# Substitutions in a minibinder against a YchJ-like protein

The binder covered a target surface where aromatic and aliphatic side chains from helices and strands lay among glutamines and acidic residues. The target was a YchJ-like middle NTF2-like domain-containing protein from Cytophagales, and the binder was a helical design of 72 residues.

Target sequence: MKCPCCSKKTYAECCEPIILQQSAPTALALMRSRYTAYAVGQANYLYQTTHASKRAQQTVDELAQWSTDNTWTKLEIIAVEHGRIHDSHGIVEFKAYFADAKGLEQVLHERSSFLQEEDGWYYVDGVFDPEAIDLTKKVSRNDPCPCGSGKKYKKCCA

Starting binder: MKSLLEHMIERSEGLPPEYQREMRRLARRYLRNKGTEDGERARRELVELINRMPNNMRFALITGRLDVLRSQ

Here is the predicted structure of the unmutated complex.
């Protein structure tokens, strides 16, 4: 079976071992594995990989219902900022394609934030429809970082 | 075809009253003014409101399963 995360690998070669061992080495791997977990109904993995600061905002039962009642069809990675194996934080921007519970085809565009704790990577939250949020604050990789450090975005918060 | 945001607007009837009220206000502005600067400003404010919601509320709105929100 091809992996639902659209990596072009099989499920057994891609997300399955990560889900079974909760072993995502990067923010991107965590994001892909969480998408796959929605597609295959691994609600406990979704709950356990949500950062403790946000974990209480959903239940395992809610995650199971959203997983079961939707058909997840395609994942497109738009951008990855940090999130490498030794980074402390990461950003993954993606489009997730799905048919909702009523069979309506939808596209979720999200810019998700991730943190690495001592025991692994965790999903924190996501910004829905990031292109709509603030076009005047859009930052190029070579622009000054909006955090005010004076460094280029790619060398600071990217 | 309706966008995901337009579907979420329709689904907002299942939200707590304070979110419903604000979403309804912004949705009227957005839909009446599509293609204008005021319409785009309303759209941005809608998206910002959605992004302030708890994760479960936002995801329920995205997927159309507000009935799953039985806690609290």
């Amino acid at each position: 079976m091809k992996c639902p995360c659209c990596s072009k690998k099989t499920y057994a070669e891609c997300c399955e071992p990560i889900i079974l061992q909760q072993s995502a080495p990067t923010a991107l791997a965590l994001m892909r594995s969480r998408y796959t977990a929605y597609a295959v109904g691994q609600a406990n993995y979704l709950y356990q990989t949500t950062h403790a600061s946000k974990r209480a905002q959903q239940t395992v039962d809610e995650l199971a219902q959203w997983s079961t009642d939707n058909t997840w069809t395609k994942l497109e990675i738009i951008a990855v900022e940090h999130g490498r194996i030794h980074d402390s934080h990461g950003i993954v921007e993606f489009k997730a394609y799905f048919a909702d519970a009523k069979g309506l085809e939808q596209v979720l565009h999200e810019r998700s934030s991730f943190l690495q704790e001592e025991d692994g990577w965790y999903y924190v939250d996501g910004v829905f429809d990031p292109e709509a949020i603030d076009l005047t604050k859009k930052v190029s990789r070579n622009d000054p970082c909006p955090c005010g450090s004076g460094k280029k975005y790619k060398k600071c918060c990217a | 075809m309706k966008s995901l945001l337009e579907h979420m607007i329709e689904r907002s009837e299942g939200l707590p009253p304070e979110y419903q009220r604000e979403m309804r206000r912004l949705a009227r502005r957005y839909l009446r003014n599509k293609g204008t600067e005021d319409g785009e400003r309303a759209r941005r404010e809608l998206v910002e409101l959605i992004n302030r919601m708890p994760n479960n509320m936002r995801f329920a709105l995205i997927t159309g399963r507000l009935d799953v929100l039985r806690s609290q």

Nothing was measured in a lab: structures were computed, and each effect was judged from the predicted interface. Each candidate was made from and compared with the reference, the best design so far, and its substitutions were kept only where stated. Residues belong to the binder unless marked as the target's.

Candidate 1. H7->M replaced a helix 1 hydrogen bond partner of target Q106, and R58->K changed a helix 4 residue that grazed the strand around target D125. Computed binding held level. M7 lost the hydrogen bond while K58 made one to the backbone of target G126, possibly an even trade.

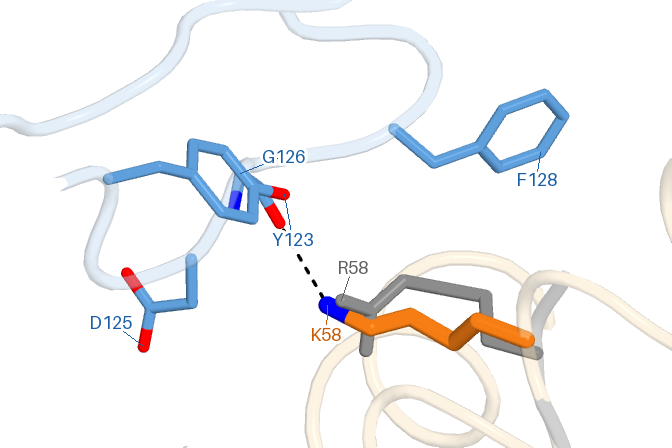
R58->K near target Y123, D125, G126 and F128, with the old side chain gray, the new one orange and target residues blue. In every panel, a dashed line is a polar contact in that particular model; the text counts only contacts that most of the models share.

Candidate 2. L4->A and L5->I altered helix 1, where L4 rested against target Q106, L108 and F128, and L5 brushed the last of these. The modelled interaction got weaker. A4 hardly reached target F128 and I5 had no steady partner, suggesting a loss of hydrophobic coverage.

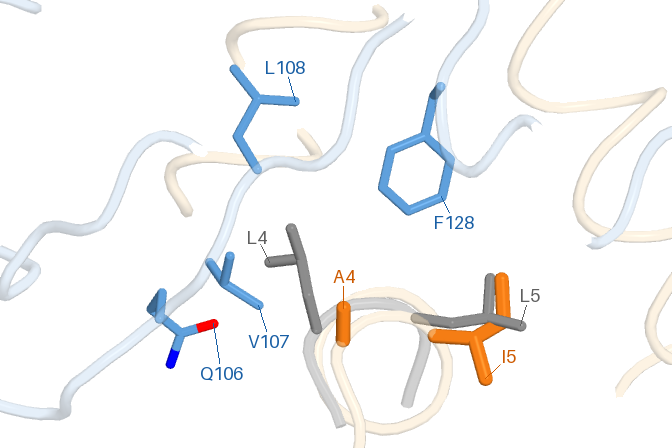
L4->A and L5->I beside target Q106, L108 and F128.

Candidate 3. L4->S changed the same leucine, R44->L a helix 3 residue skimming target A132 and I133, and F59->V a helix 4 ring set against target Y38, W66 and W72. Computed binding went down. S4 hydrogen-bonded to the backbone of target V107 and L44 met target A132 and T136, but V59 kept only target W66. Shrinking two hydrophobic side chains probably outweighed the gains.

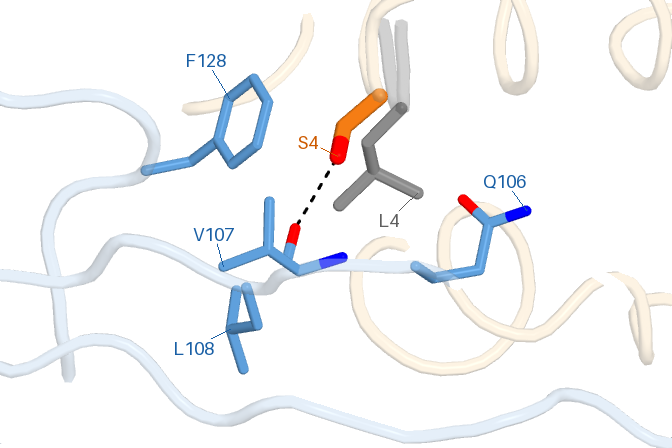
L4->S with target Q106, V107, L108 and F128.

Candidate 4. L5->D and F59->W came with R65->Q, at a loop residue that leaned on target W66 and formed a salt bridge with target D69. The set was predicted to impair binding. W59 kept its aromatic neighbours and added target L108, but the salt bridge vanished and D5 found no partner. Lost charge pairing or crowding by tryptophan could have been responsible.

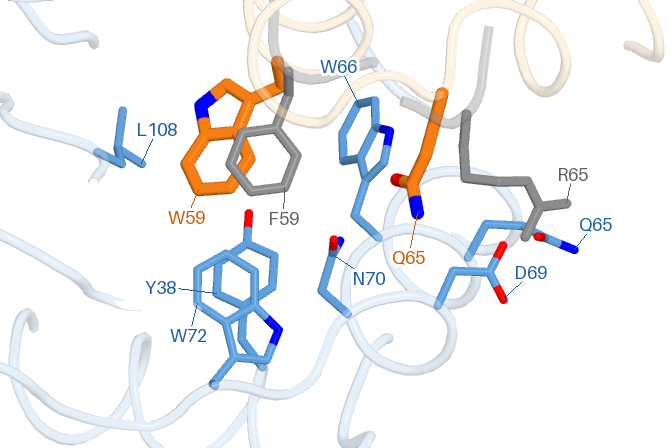
F59->W and R65->Q among target Y38, W66, D69, W72 and L108.

Candidate 5. N55->Y changed a helix 4 residue whose backbone hydrogen-bonded to target Q57, and V68->I a helix 5 residue touching target E62, Q65 and W66. Predicted affinity was essentially unchanged. Y55 added a hydrogen bond to target Y38 and lay against target Q58 and Y123, while I68 lost target W66, perhaps offsetting the gain.

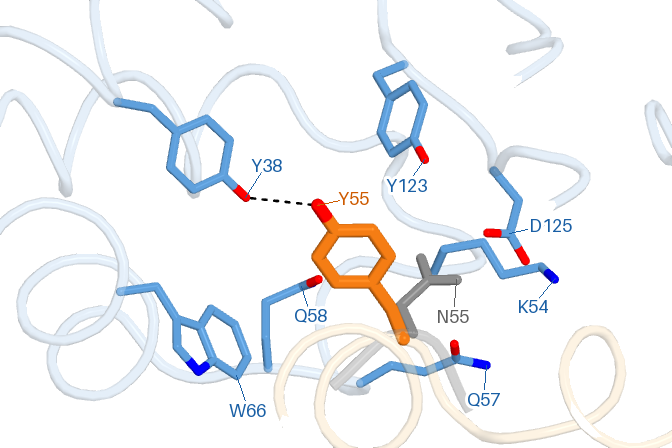
N55->Y near target Y38, Q57, Q58 and Y123.

Candidate 6. N56->H replaced a helix 4 residue hydrogen-bonded to target Q57 and E62. It came with E48->I, at the fringe near target I133, and L69->K, near target E62 and W66. The modelled interaction stayed about as strong. H56 kept a bond to the backbone of target Q57 and contact with target W66, which may have sufficed.

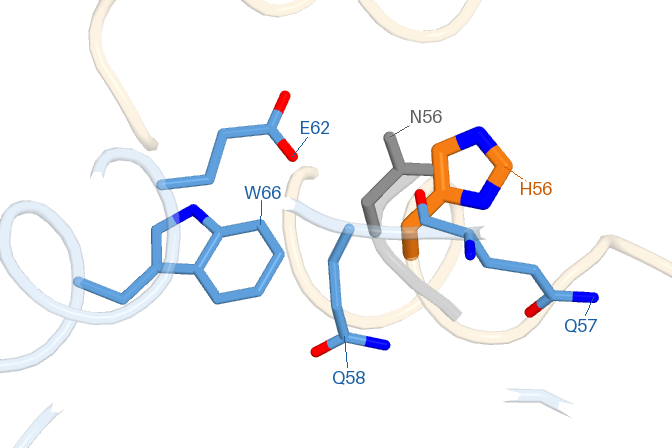
N56->H beside target Q57, Q58, E62 and W66.

Candidate 7. H7->Y and V68->L enlarged the residues facing target Q106 and the helix around target Q65, respectively. Computed binding scarcely moved. Y7 traded its hydrogen bond for added contact with target L104, and L68 kept valine's partners, so both sites seemed tolerant.

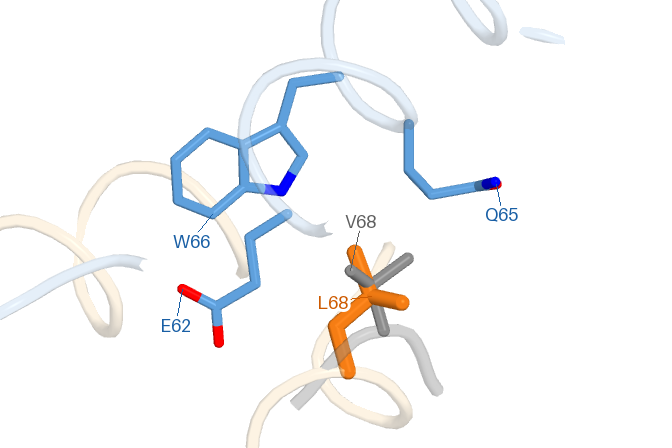
V68->L against target E62, Q65 and W66.

Candidate 8. M1->Q changed the N-terminal residue, which had no steady contact, and N55->Y revisited the site beside target Q57. The pair was expected to enhance affinity and became the reference. Q1 stayed free, while Y55 again reached target Y38, Q58 and Y123. Tyrosine's ring and hydroxyl offered the likeliest explanation, although candidate 5 had gained nothing with them.

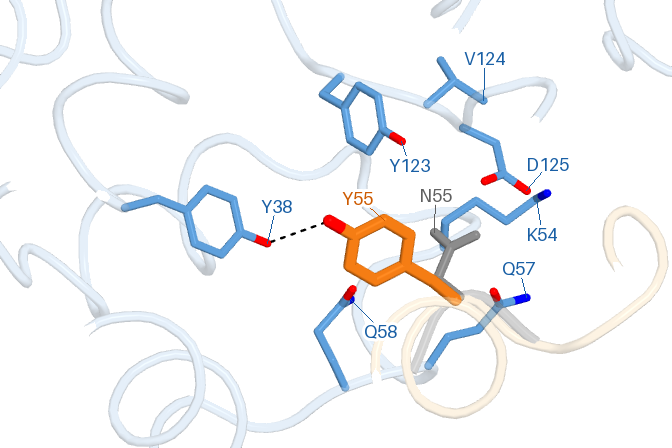
N55->Y among target Y38, Q57, Q58 and Y123.

Candidate 9. R58->D reversed a charge now paired with target D125, and I62->V shortened a helix 4 side chain lying on target F98 and L108. Computed binding fell sharply, and the binder could not be placed reliably. Repulsion between the aspartates was plausible, as was poorer hydrophobic filling.

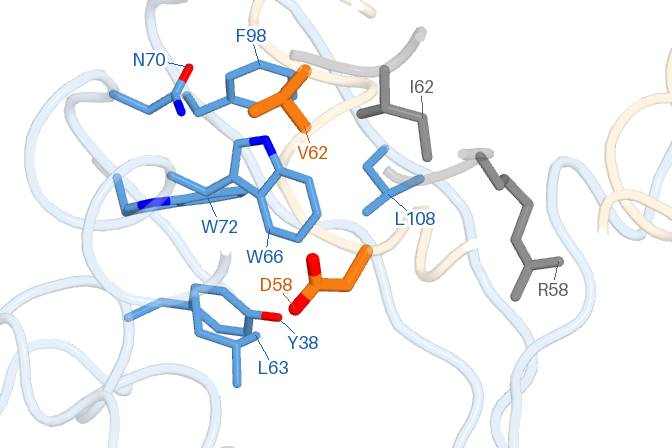
R58->D and I62->V laid onto the earlier design's pose, with target Y38, W66, F98 and L108.

Candidate 10. P54->Y replaced the proline just before helix 4, which touched target Q57, and R65->K altered the partner of target D69. The modelled interaction became much weaker, with no trustworthy bound arrangement. Proline's rigidity or arginine's reach may have been needed.

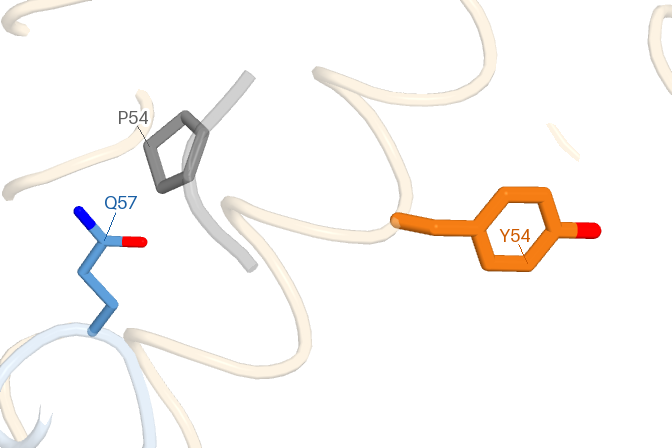
P54->Y overlaid on the earlier design's pose, next to target Q57.

Candidate 11. V47->I enlarged a helix 3 residue against target F128, D129, A132 and I133. Y55->N removed the partner of target Y38, and I62->F changed that of target F98 and L108. Together they were expected to reduce affinity. I47 lost target I133, N55 lacked the ring's contacts, and F62 exchanged target F98 for target F128. This fitted a useful role for Y55 without isolating it.

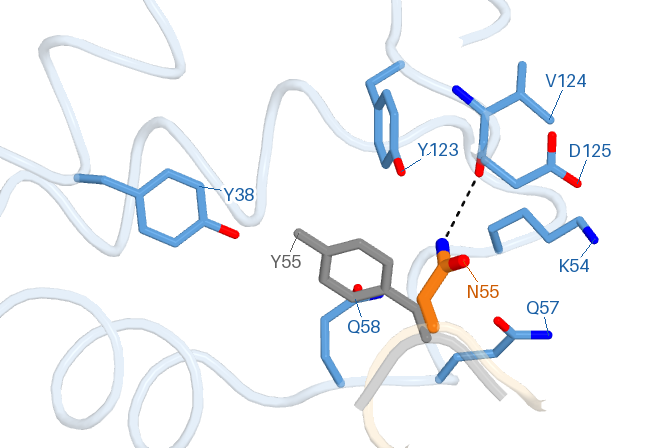
Y55->N near target Y38, Q57, Y123 and V124.

Candidate 12. H7->T changed the residue bonded to target Q106, and R43->N removed a helix 3 salt bridge to target D129. Predicted binding remained similar. T7 preserved the hydrogen bond and N43 only grazed target A132, so that bridge appeared dispensable.

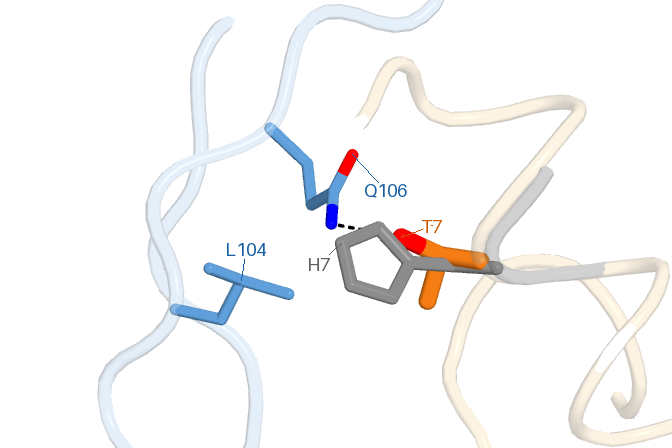
H7->T beside target L104 and Q106.

Candidate 13. L4->P, P54->A and R58->Q replaced residues that met target F128, Q57 and D125, respectively. They were predicted to impair binding severely, and no dependable complex emerged. Proline could have distorted helix 1, alanine could have loosened the loop, and glutamine lacked the charge for a salt bridge.

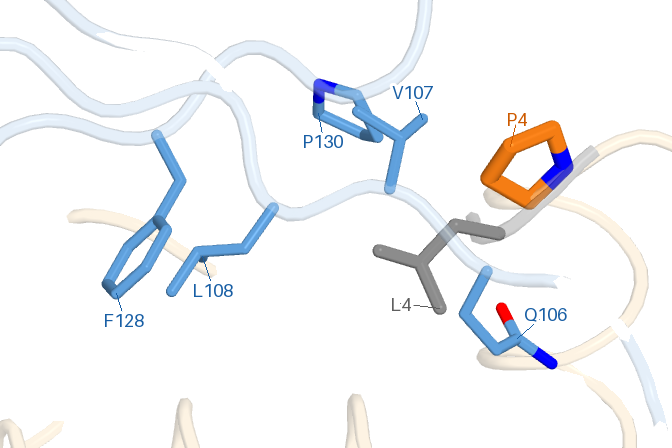
L4->P with target Q106, L108 and F128.

Candidate 14. R11->N removed a helix 1 salt bridge to target D100, and F59->M replaced the ring against target Y38, W66 and W72. Computed binding went up, and both substitutions entered the reference. N11 merely brushed target K102. M59 kept target Y38 and W66, and Y55 and T63 now reached that tryptophan too. Flexible methionine may have let helix 4 settle better than short valine or bulky rings did, though it was never tested alone.

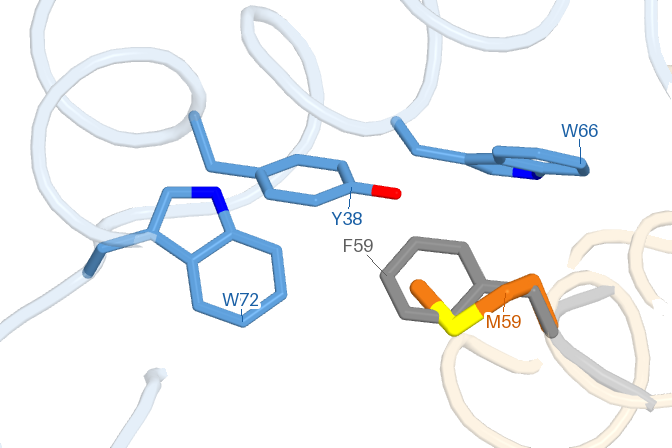
F59->M among target Y38, W66 and W72.

Candidate 15. H7->R, facing target Q106, joined V68->I, against target E62 and Q65, and S71->Q, at a helix 5 site just within reach of target Q65. No clear change in affinity was predicted. R7 and I68 kept the same partners and Q71 found none, consistent with the flat result.

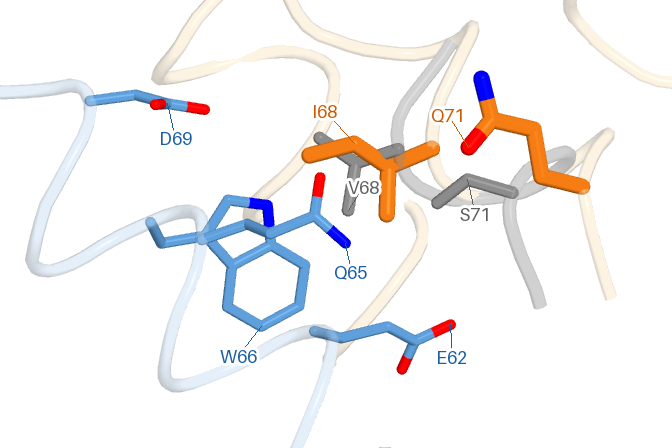
V68->I and S71->Q near target E62, Q65, W66 and D69.

Candidate 16. I62->M changed the residue on target F98 and L108, alongside V68->I next to target E62 and Q65. The modelled interaction was comparable to the reference's. I68 kept its partners, and M62 held only target L108, apparently enough hydrophobic contact here.

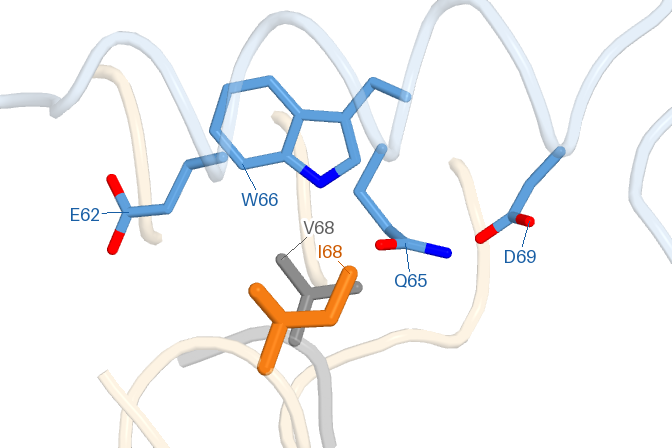
V68->I facing target E62, Q65, W66 and D69.

Candidate 17. S3->P changed a residue without steady contacts just before helix 1, while V68->I and S71->Q returned beside target Q65. The modelled interaction got stronger, and all three were kept. P3 stayed clear of the target and I68 retained its partners, but Q71 now hydrogen-bonded to target Q65. Since candidate 15 shared both helix 5 substitutions without benefit, proline may have helped indirectly, perhaps by steadying the start of helix 1.

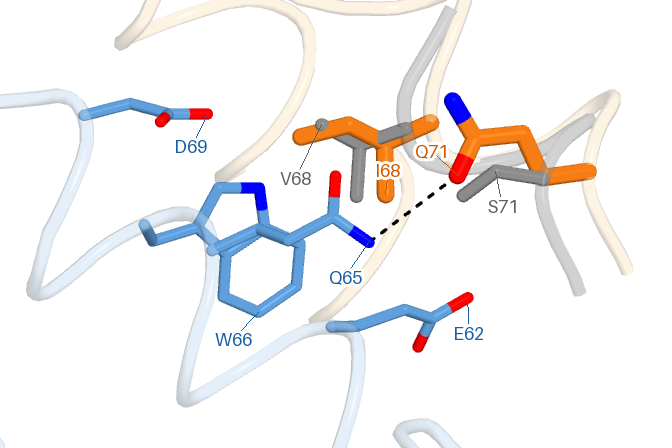
V68->I and S71->Q alongside target E62, Q65, W66 and D69.

Candidate 18. I50->K put a charge at a helix 3 site on target F128, and R65->Y replaced the salt bridge partner of target D69. Computed binding dropped steeply. K50 paired with target D129 and Y65 spread over target Q65, W66 and D69, yet L4 and V47 both lost packing. The new contacts probably could not repay a disturbed hydrophobic cluster and the missing arginine.

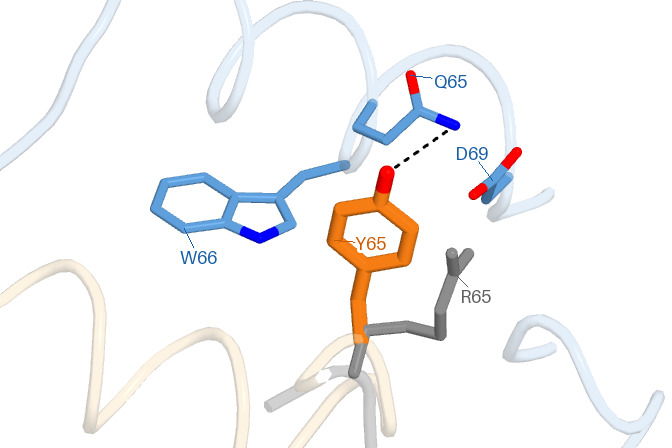
R65->Y beside target Q65, W66 and D69.

Candidate 17 was the best design overall, with a confidently modelled interface and far stronger predicted binding than the start. It carried M1->Q, S3->P, R11->N, N55->Y, F59->M, V68->I and S71->Q.

Final binder: QKPLLEHMIENSEGLPPEYQREMRRLARRYLRNKGTEDGERARRELVELINRMPYNMRMALITGRLDILRQQ

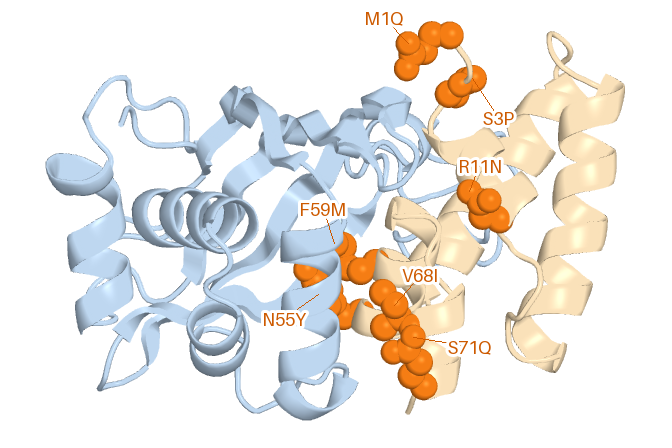
The final complex, with the target pale blue, the binder pale orange and side chains that differ from the start as orange spheres.

The predictions favored a binder that covered two hydrophobic areas. L4, M8, V47 and I50 gathered around target F128, whose backbone was held by N51. Helix 4 covered target Y38, W66 and F98, doing best with tyrosine at 55, methionine at 59 and isoleucine or methionine at 62. Around these areas, the favored designs kept P54 and arginines at 58 and 65, facing target D125 and D69, while positions 7, 43, 56 and 68 tolerated change. Because substitutions always came in groups, the warnings were inferences: the predictions argued against small residues or proline at 4, lysine at 50, replacing P54, losing the positive charge at 58, valine or tryptophan at 59, and replacing R65, even with lysine.